Researcher: The target is the ribosomal-protein-alanine N-acetyltransferase from Dielma fastidiosa, and the starting design is a 68-residue minibinder.

Target: MEIETDRRFQLRLLDEKDAAELLALDMHNRAFFEKTLATPESEYYTLQQHVKMLADLSVKAEQGSAYMFGIFIDGELNGCISITDIVYGPLCSGMLGYYLDERYNGCGIMSAAVSLVLKFGFEKLKLHRIEAGAMERNAGSVHVLKKNGFMVEGTNRKNVNINHQWEDHLMLAVLKEEWEEQFNV

Starting design: MSEREKFEEARKEIKRVFKKNGYEVSSFDEEDFYEDMDIIAALYGKLTKEMRRVYRKLAAAYADFFRR

In silico complex, binder last:
Amino acid sequence: MEIETDRRFQLRLLDEKDAAELLALDMHNRAFFEKTLATPESEYYTLQQHVKMLADLSVKAEQGSAYMFGIFIDGELNGCISITDIVYGPLCSGMLGYYLDERYNGCGIMSAAVSLVLKFGFEKLKLHRIEAGAMERNAGSVHVLKKNGFMVEGTNRKNVNINHQWEDHLMLAVLKEEWEEQFNV
Amino acid sequence: MSEREKFEEARKEIKRVFKKNGYEVSSFDEEDFYEDMDIIAALYGKLTKEMRRVYRKLAAAYADFFRR
């Protein structure tokens, strides 16, 4: 599955064929990602575990409960952006997550990727609400989210283990009506 | 061409390309495939574009042939 692309990158749904390249991305950026992303489980840095993870995500995409896109720059995988924990009914919401190779930080790619995934989430998935979390000191991520219309709703105290510490996260969200008012109308 | 034949061709190609670039790589036999691929993943960023291409091709061919 592909969604609308920016000239600088392509977004494409990941599957098991991407497992080796995703492993390489995660290994290459391990020291950088450990500063801001949840501590991965044991055995995470193996091809076998990445194949299993992407196979499980393919099942969830078929069920409509999670979508994980690769951010491809010049045909190579350089980041990921996802909507997970999708629940319909009275919540009608999902959780946005993302990361990008350190080399591409600060050049607008992640902000553009978030914009495209919000369009996918609100228009194709018909979600009412999309949530995200970021440590307050992760100024780059907070900036990307606010630029895309996310508003801070509060702080979850020590809710994620990052680099062996329980860290507070700002909790942000954007609503479909806010997105339509700001970007679509 | 069958998925087995595509996998075997990808395996031959990665061996040829890596050897040309001065790397000693294993056979990528089915029993050792994950371990062999993990070793290459750890040095992926240091590979040439051609070496990264054949690595990705092998990974995709494996997924197609052995996926259930």
């Amino acid at each position: 599955m592909e969604i609308e692309t920016d000239r600088r990158f392509q977004l494409r749904l990941l599957d098991e064929k991407d497992a080796a390249e995703l492993l390489a991305l995660d290994m290459h950026n391990r020291a950088f990602f450990e500063k801001t992303l949840a501590t991965p489980e044991s055995e995470y840095y193996t091809l076998q575990q990445h194949v299993k993870m992407l196979a499980d995500l393919s099942v969830k995409a078929e069920q409509g409960s999670a979508y994980m896109f690769g951010i491809f720059i010049d045909g190579e995988l350089n980041g990921c952006i996802s909507i997970t924990d999708i629940v319909y009914g009275p919540l009608c919401s999902g959780m946005l997550g993302y990361y990008l190779d350190e080399r591409y930080n600060g050049c607008g790619i992640m902000s553009a990727a978030v914009s495209l995934v919000l369009k996918f989430g609100f228009e194709k998935l018909k979600l009412h609400r999309i949530e995200a979390g970021a440590m307050e000191r992760n100024a780059g991520s907070v900036h990307v989210l606010k630029k895309n219309g996310f508003m801070v709703e509060g702080t979850n105290r020590k809710n994620v283990n990052i680099n062996h510490q329980w860290e507070d996260h700002l909790m942000l969200a954007v609503l479909k009506e806010e997105w339509e008012e700001q970007f679509n109308v | 061409m069958s998925e087995r034949e595509k996998f075997e061709e990808a395996r031959k190609e990665i061996k040829r390309v890596f050897k040309k670039n001065g790397y000693e790589v294993s056979s990528f036999d089915e029993e050792d495939f994950y371990e062999d691929m993990d070793i290459i993943a750890a040095l992926y960023g240091k590979l040439t574009k051609e070496m990264r291409r054949v690595y990705r091709k092998l990974a995709a061919a494996y997924a197609d042939f052995f996926r259930r």

How do they sit together?

Modeller: The structures and outcomes here all come from computational prediction, with nothing measured in an assay. On the binder's second helix, Y34, M37 and D38 gather around target T46, L47 and Q48, while A41 and Y44 rest on the target helix carrying L23, A24 and M27. On the third helix, Y55, A60 and A63 lie along target E16, K17 and A20. Salt bridges join binder R52 and R56 to target E76, binder D64 to K17, and binder R67 to E16.

Researcher: What does G45A do in the binder's second helix?

Modeller: It is predicted to improve binding. Glycine has no lasting contact with the target, whereas alanine's methyl group meets target H28. Alanine also favors a helix more than glycine does, so packing and stability may both contribute. This variant becomes the current lead.

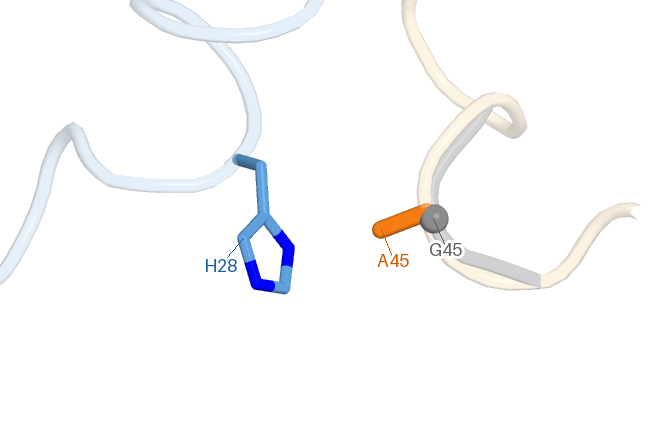
G45A beside target H28, with the old side chain gray, the new one orange and target residues blue. In every panel, a dashed line is a polar contact in that particular model; some don't hold up in repeat predictions, and the text doesn't count them.

Researcher: And R52Y, in the third helix?

Modeller: That is predicted to be highly damaging. Arginine forms a salt bridge with target E76, which uncharged tyrosine cannot replace. The variant has no reliable modelled placement on the target, so the lost charge pair is only a likely explanation. R52 stays.

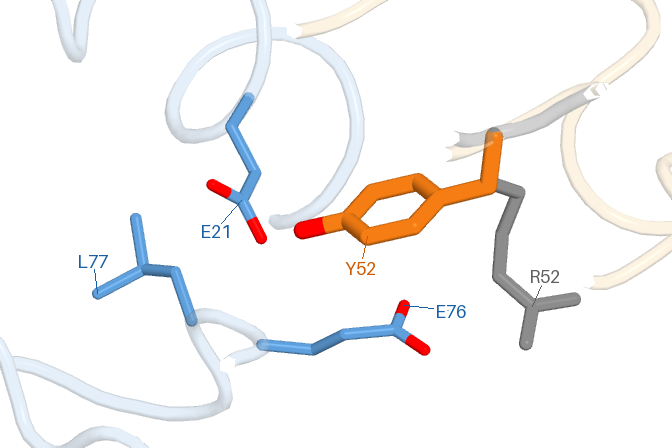
R52Y laid onto the earlier design's pose, with target E21, E76 and L77.

Researcher: How does A41V fare in the second helix?

Modeller: It is predicted to impair binding severely. Alanine nestles against target L23, A24 and M27, and with valine the way the proteins meet becomes uncertain. A branched side chain probably needs more room than this spot offers, so alanine remains.

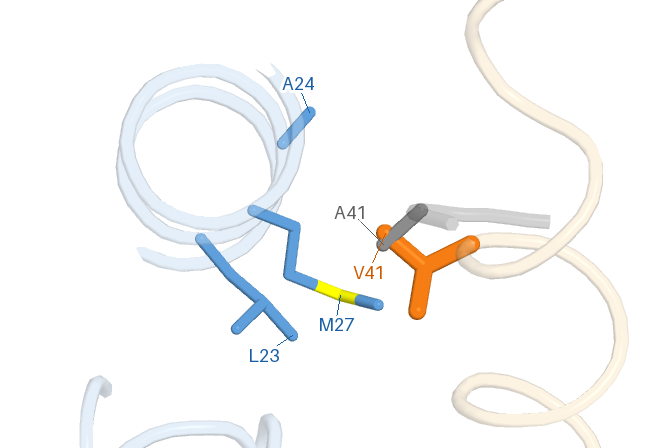
A41V with target L23, A24 and M27.

Researcher: What about D38H, on the same helix?

Modeller: The change is predicted to be harmful. Aspartate lies against target T46 and hydrogen-bonds to the backbone of L47. Histidine gives up both and touches M27, which binder A41 no longer reaches. Losing the backbone bond plausibly costs more than the new contact returns, and the variant is dropped.

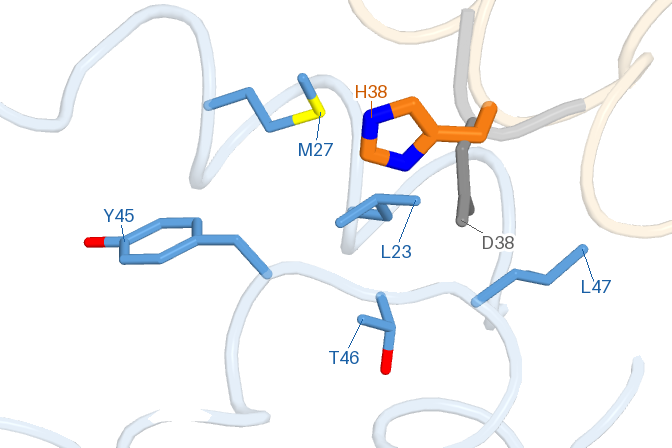
D38H with target L23, M27, Y45, T46 and L47.

Researcher: What happens with A41G?

Modeller: Glycine is predicted to be strongly deleterious, and no dependable pose emerges. It removes the methyl that meets target L23, A24 and M27, and may loosen the helix too. Together with valine's result, this suggests a close fit for alanine, which is kept.

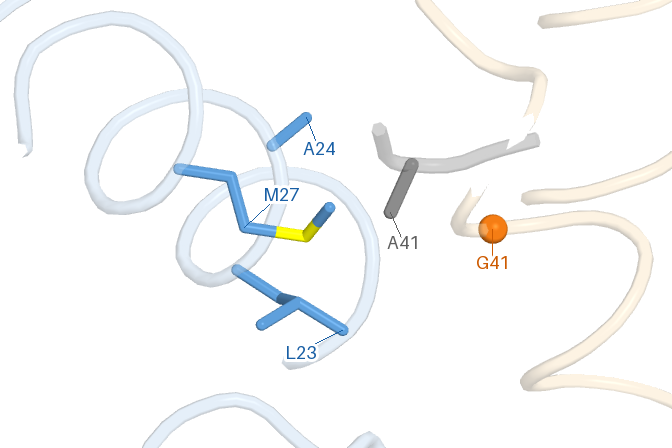
A41G with target L23, A24 and M27.

Researcher: And its neighbor, with A42W?

Modeller: This is predicted to impair binding. Alanine only grazes target M27. Tryptophan makes fuller contact, but binder R56 loses its salt bridge to target E76. The large ring may shift the binder enough to disturb a distant pairing. The current lead is unchanged.

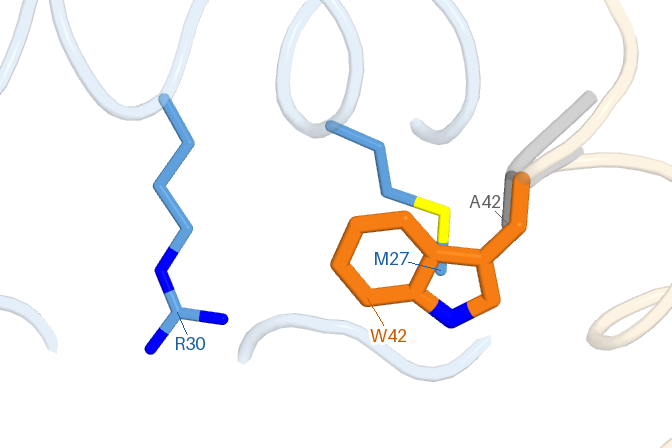
A42W with target M27 and R30.

Researcher: How does D38E compare?

Modeller: It is predicted to be beneficial. Glutamate keeps the contact with target T46 and the bond to L47's backbone, and its longer chain also packs against L47. Binder A41 loses M27, as it does with D38H, so that loss doesn't separate the two. Preserving the hydrogen bond while adding packing probably does. E38 joins the current lead.

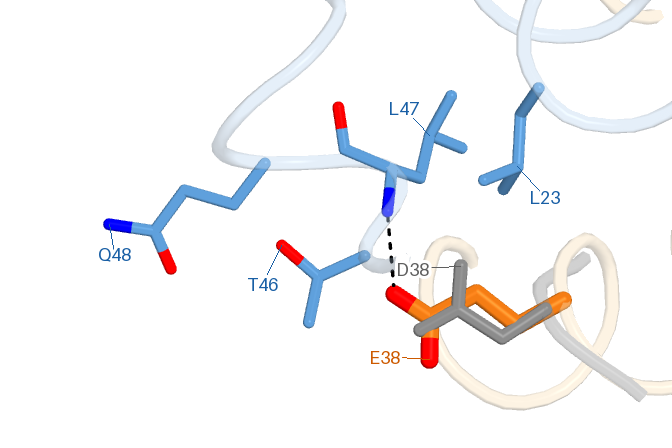
D38E with target L23, T46, L47 and Q48.

Researcher: What does A59H do in the third helix?

Modeller: Histidine is predicted to be deleterious. Where alanine just brushes target K17 and A20, it presses against K17, A19 and A20 and hydrogen-bonds to K17's backbone. Binder R56 gains a salt bridge to target E21 but loses packing against E76. The contacts don't clearly explain the setback, though a rigid polar ring may sit poorly here. It is not kept.

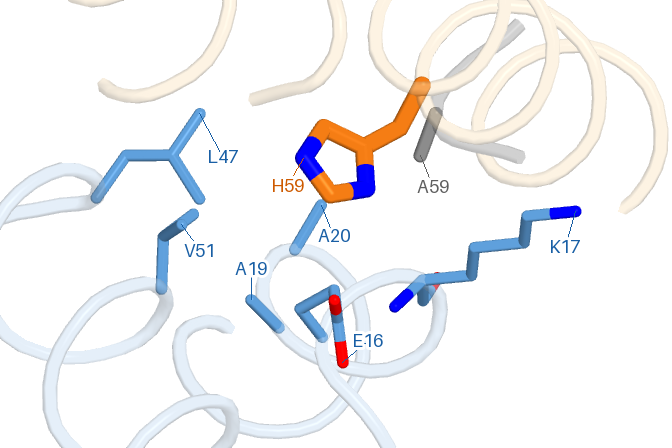
A59H with target E16, K17, A19, A20, L47 and V51.

Researcher: And A59M?

Modeller: Methionine is predicted to be advantageous. It extends to target A20 and L47, and binder Y34 picks up V51. A flexible nonpolar chain seems able to fill the hydrophobic space that alanine leaves open. This variant is now the current lead.

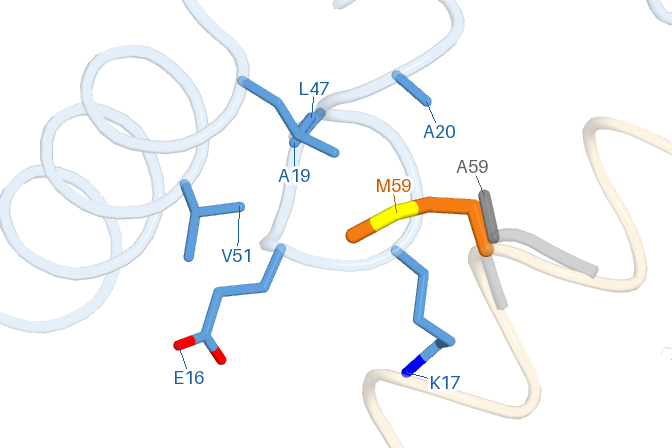
A59M with target E16, K17, A19, A20, L47 and V51.

Researcher: What about Y55F, on that helix?

Modeller: It is predicted to be neutral. Either ring rests on target A20, suggesting that tyrosine's hydroxyl contributes little. The current lead retains Y55.

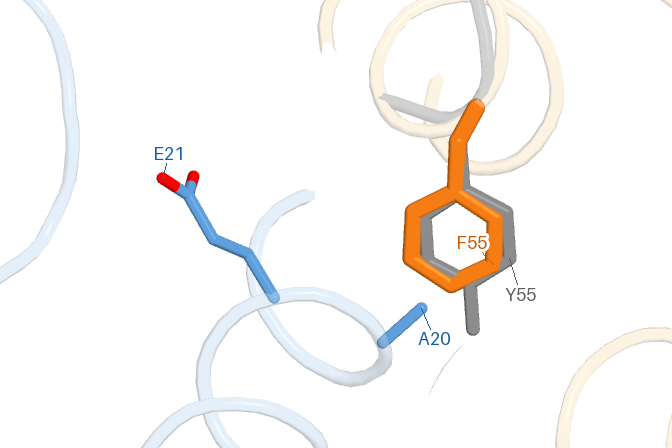
Y55F with target A20 and E21.

Researcher: What comes of S26G, in a binder loop?

Modeller: The change is predicted to be helpful, and it is carried forward. Neither serine nor glycine makes a persistent contact with the target, so the interface offers no explanation. Glycine might let the loop turn more easily, but that is conjecture.

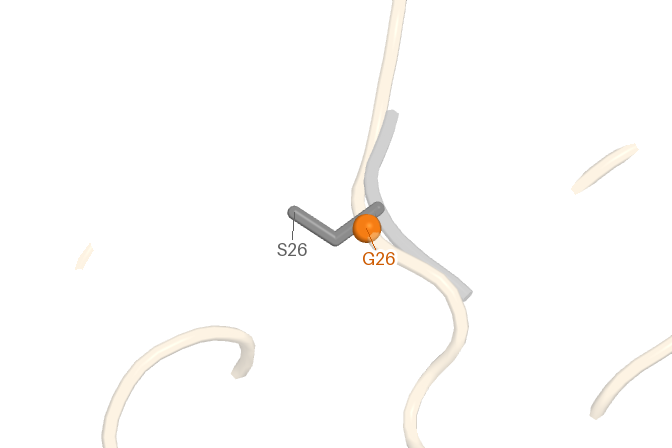
S26G, with no target residue near enough to be drawn.

Researcher: How does M59H fare on this background?

Modeller: It is predicted to be very harmful. Histidine keeps methionine's partners, target A20 and L47, adds K17 and A19, and bonds to K17's backbone. Binder Y55 also gains a bond to A20's backbone. However, binder A60 and A63 lose K17, and Y44 loses E21. The ring may push neighboring contacts apart, which would show how local gains can cost the wider fit. M59 stays.

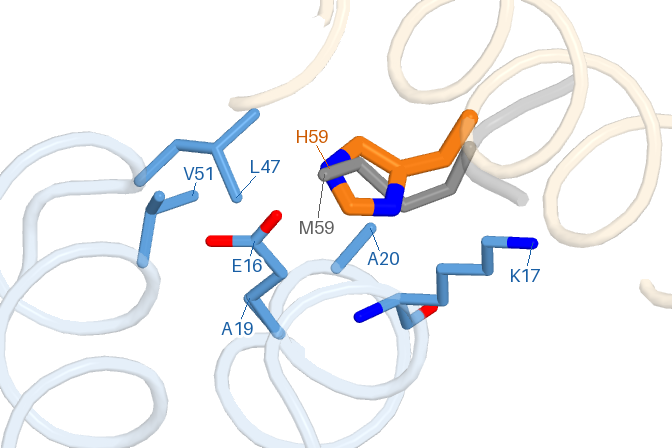
M59H with target E16, K17, A19, A20, L47 and V51.

Researcher: And A63V, further along the third helix?

Modeller: Valine is predicted to improve binding. It lies against target E16 and K17, as alanine does, and binder R67 gains contact with V51. The extra bulk may better cover the nonpolar stems of those charged target side chains. V63 enters the current lead.

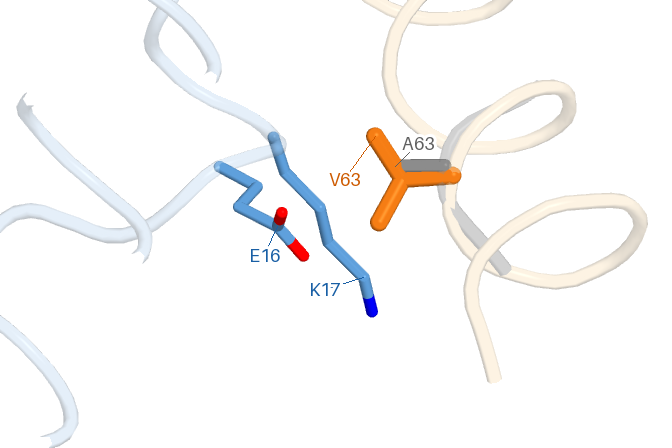
A63V with target E16 and K17.

Researcher: What does R67L do in the binder's tail?

Modeller: It is predicted to be tolerated, with little change either way. Arginine touches target E16 and V51 and forms a salt bridge with E16, while leucine only skims V51. That bridge appears dispensable, perhaps because water competes for charges at a flexible chain end. Without a gain, R67 is retained.

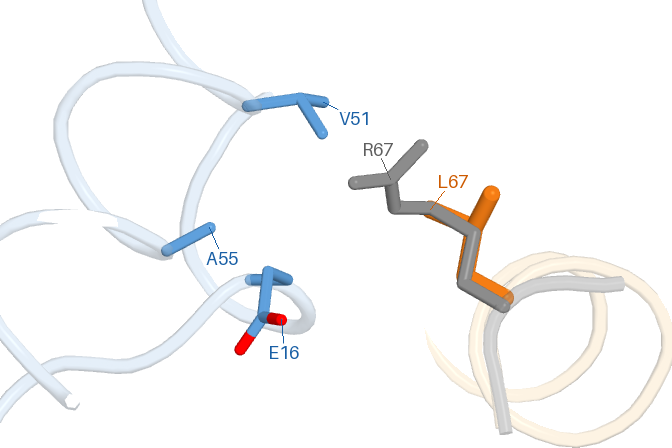
R67L with target E16, V51 and A55.

Researcher: What about Y55F in the current lead as it now stands?

Modeller: Again it is predicted to be harmless, without a clear benefit. Phenylalanine keeps the contact with target A20, and a new hydrogen bond from binder Y44 to target E21 makes no evident difference. Tyrosine stays.

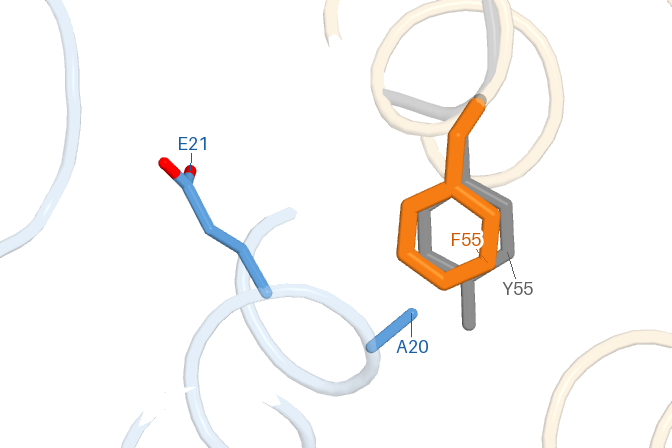
Y55F with target A20 and E21.

Researcher: Which design is best overall?

Modeller: The one combining S26G, D38E, G45A, A59M and A63V. It is predicted to bind far better than the start, and its interface is modelled with confidence.

Final design: MSEREKFEEARKEIKRVFKKNGYEVGSFDEEDFYEDMEIIAALYAKLTKEMRRVYRKLMAAYVDFFRR

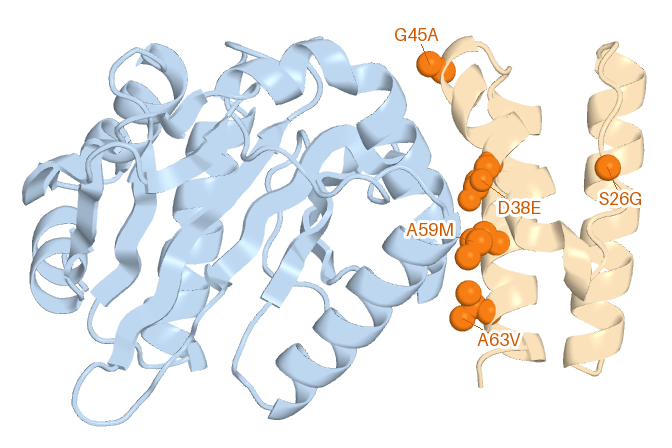
The whole final complex, with the target pale blue, the binder pale orange and side chains that differ from the start as orange spheres.

Researcher: So what does this target want from a binder?

Modeller: The predictions favor nonpolar side chains sized to each spot: alanine at binder 41 against target L23 and A24, alanine at 45 against H28, methionine at 59 reaching A20 and L47, and valine at 63 over E16 and K17. Either tyrosine or phenylalanine serves at 55. For polar contacts, they favor glutamate at binder 38, bonding to target L47's backbone, and arginine at 52, paired with E76, while the bridge from 67 looks optional. Glycine is preferred to serine at 26, for unclear reasons. Binder Y34, M37, Y44, R56, A60 and D64 also line the interface, though their alternatives are untested.

The predictions argue against valine or glycine at 41, tyrosine at 52, tryptophan at 42, and histidine at 38 or 59. Added contacts appear most useful when they leave the surrounding fit largely intact.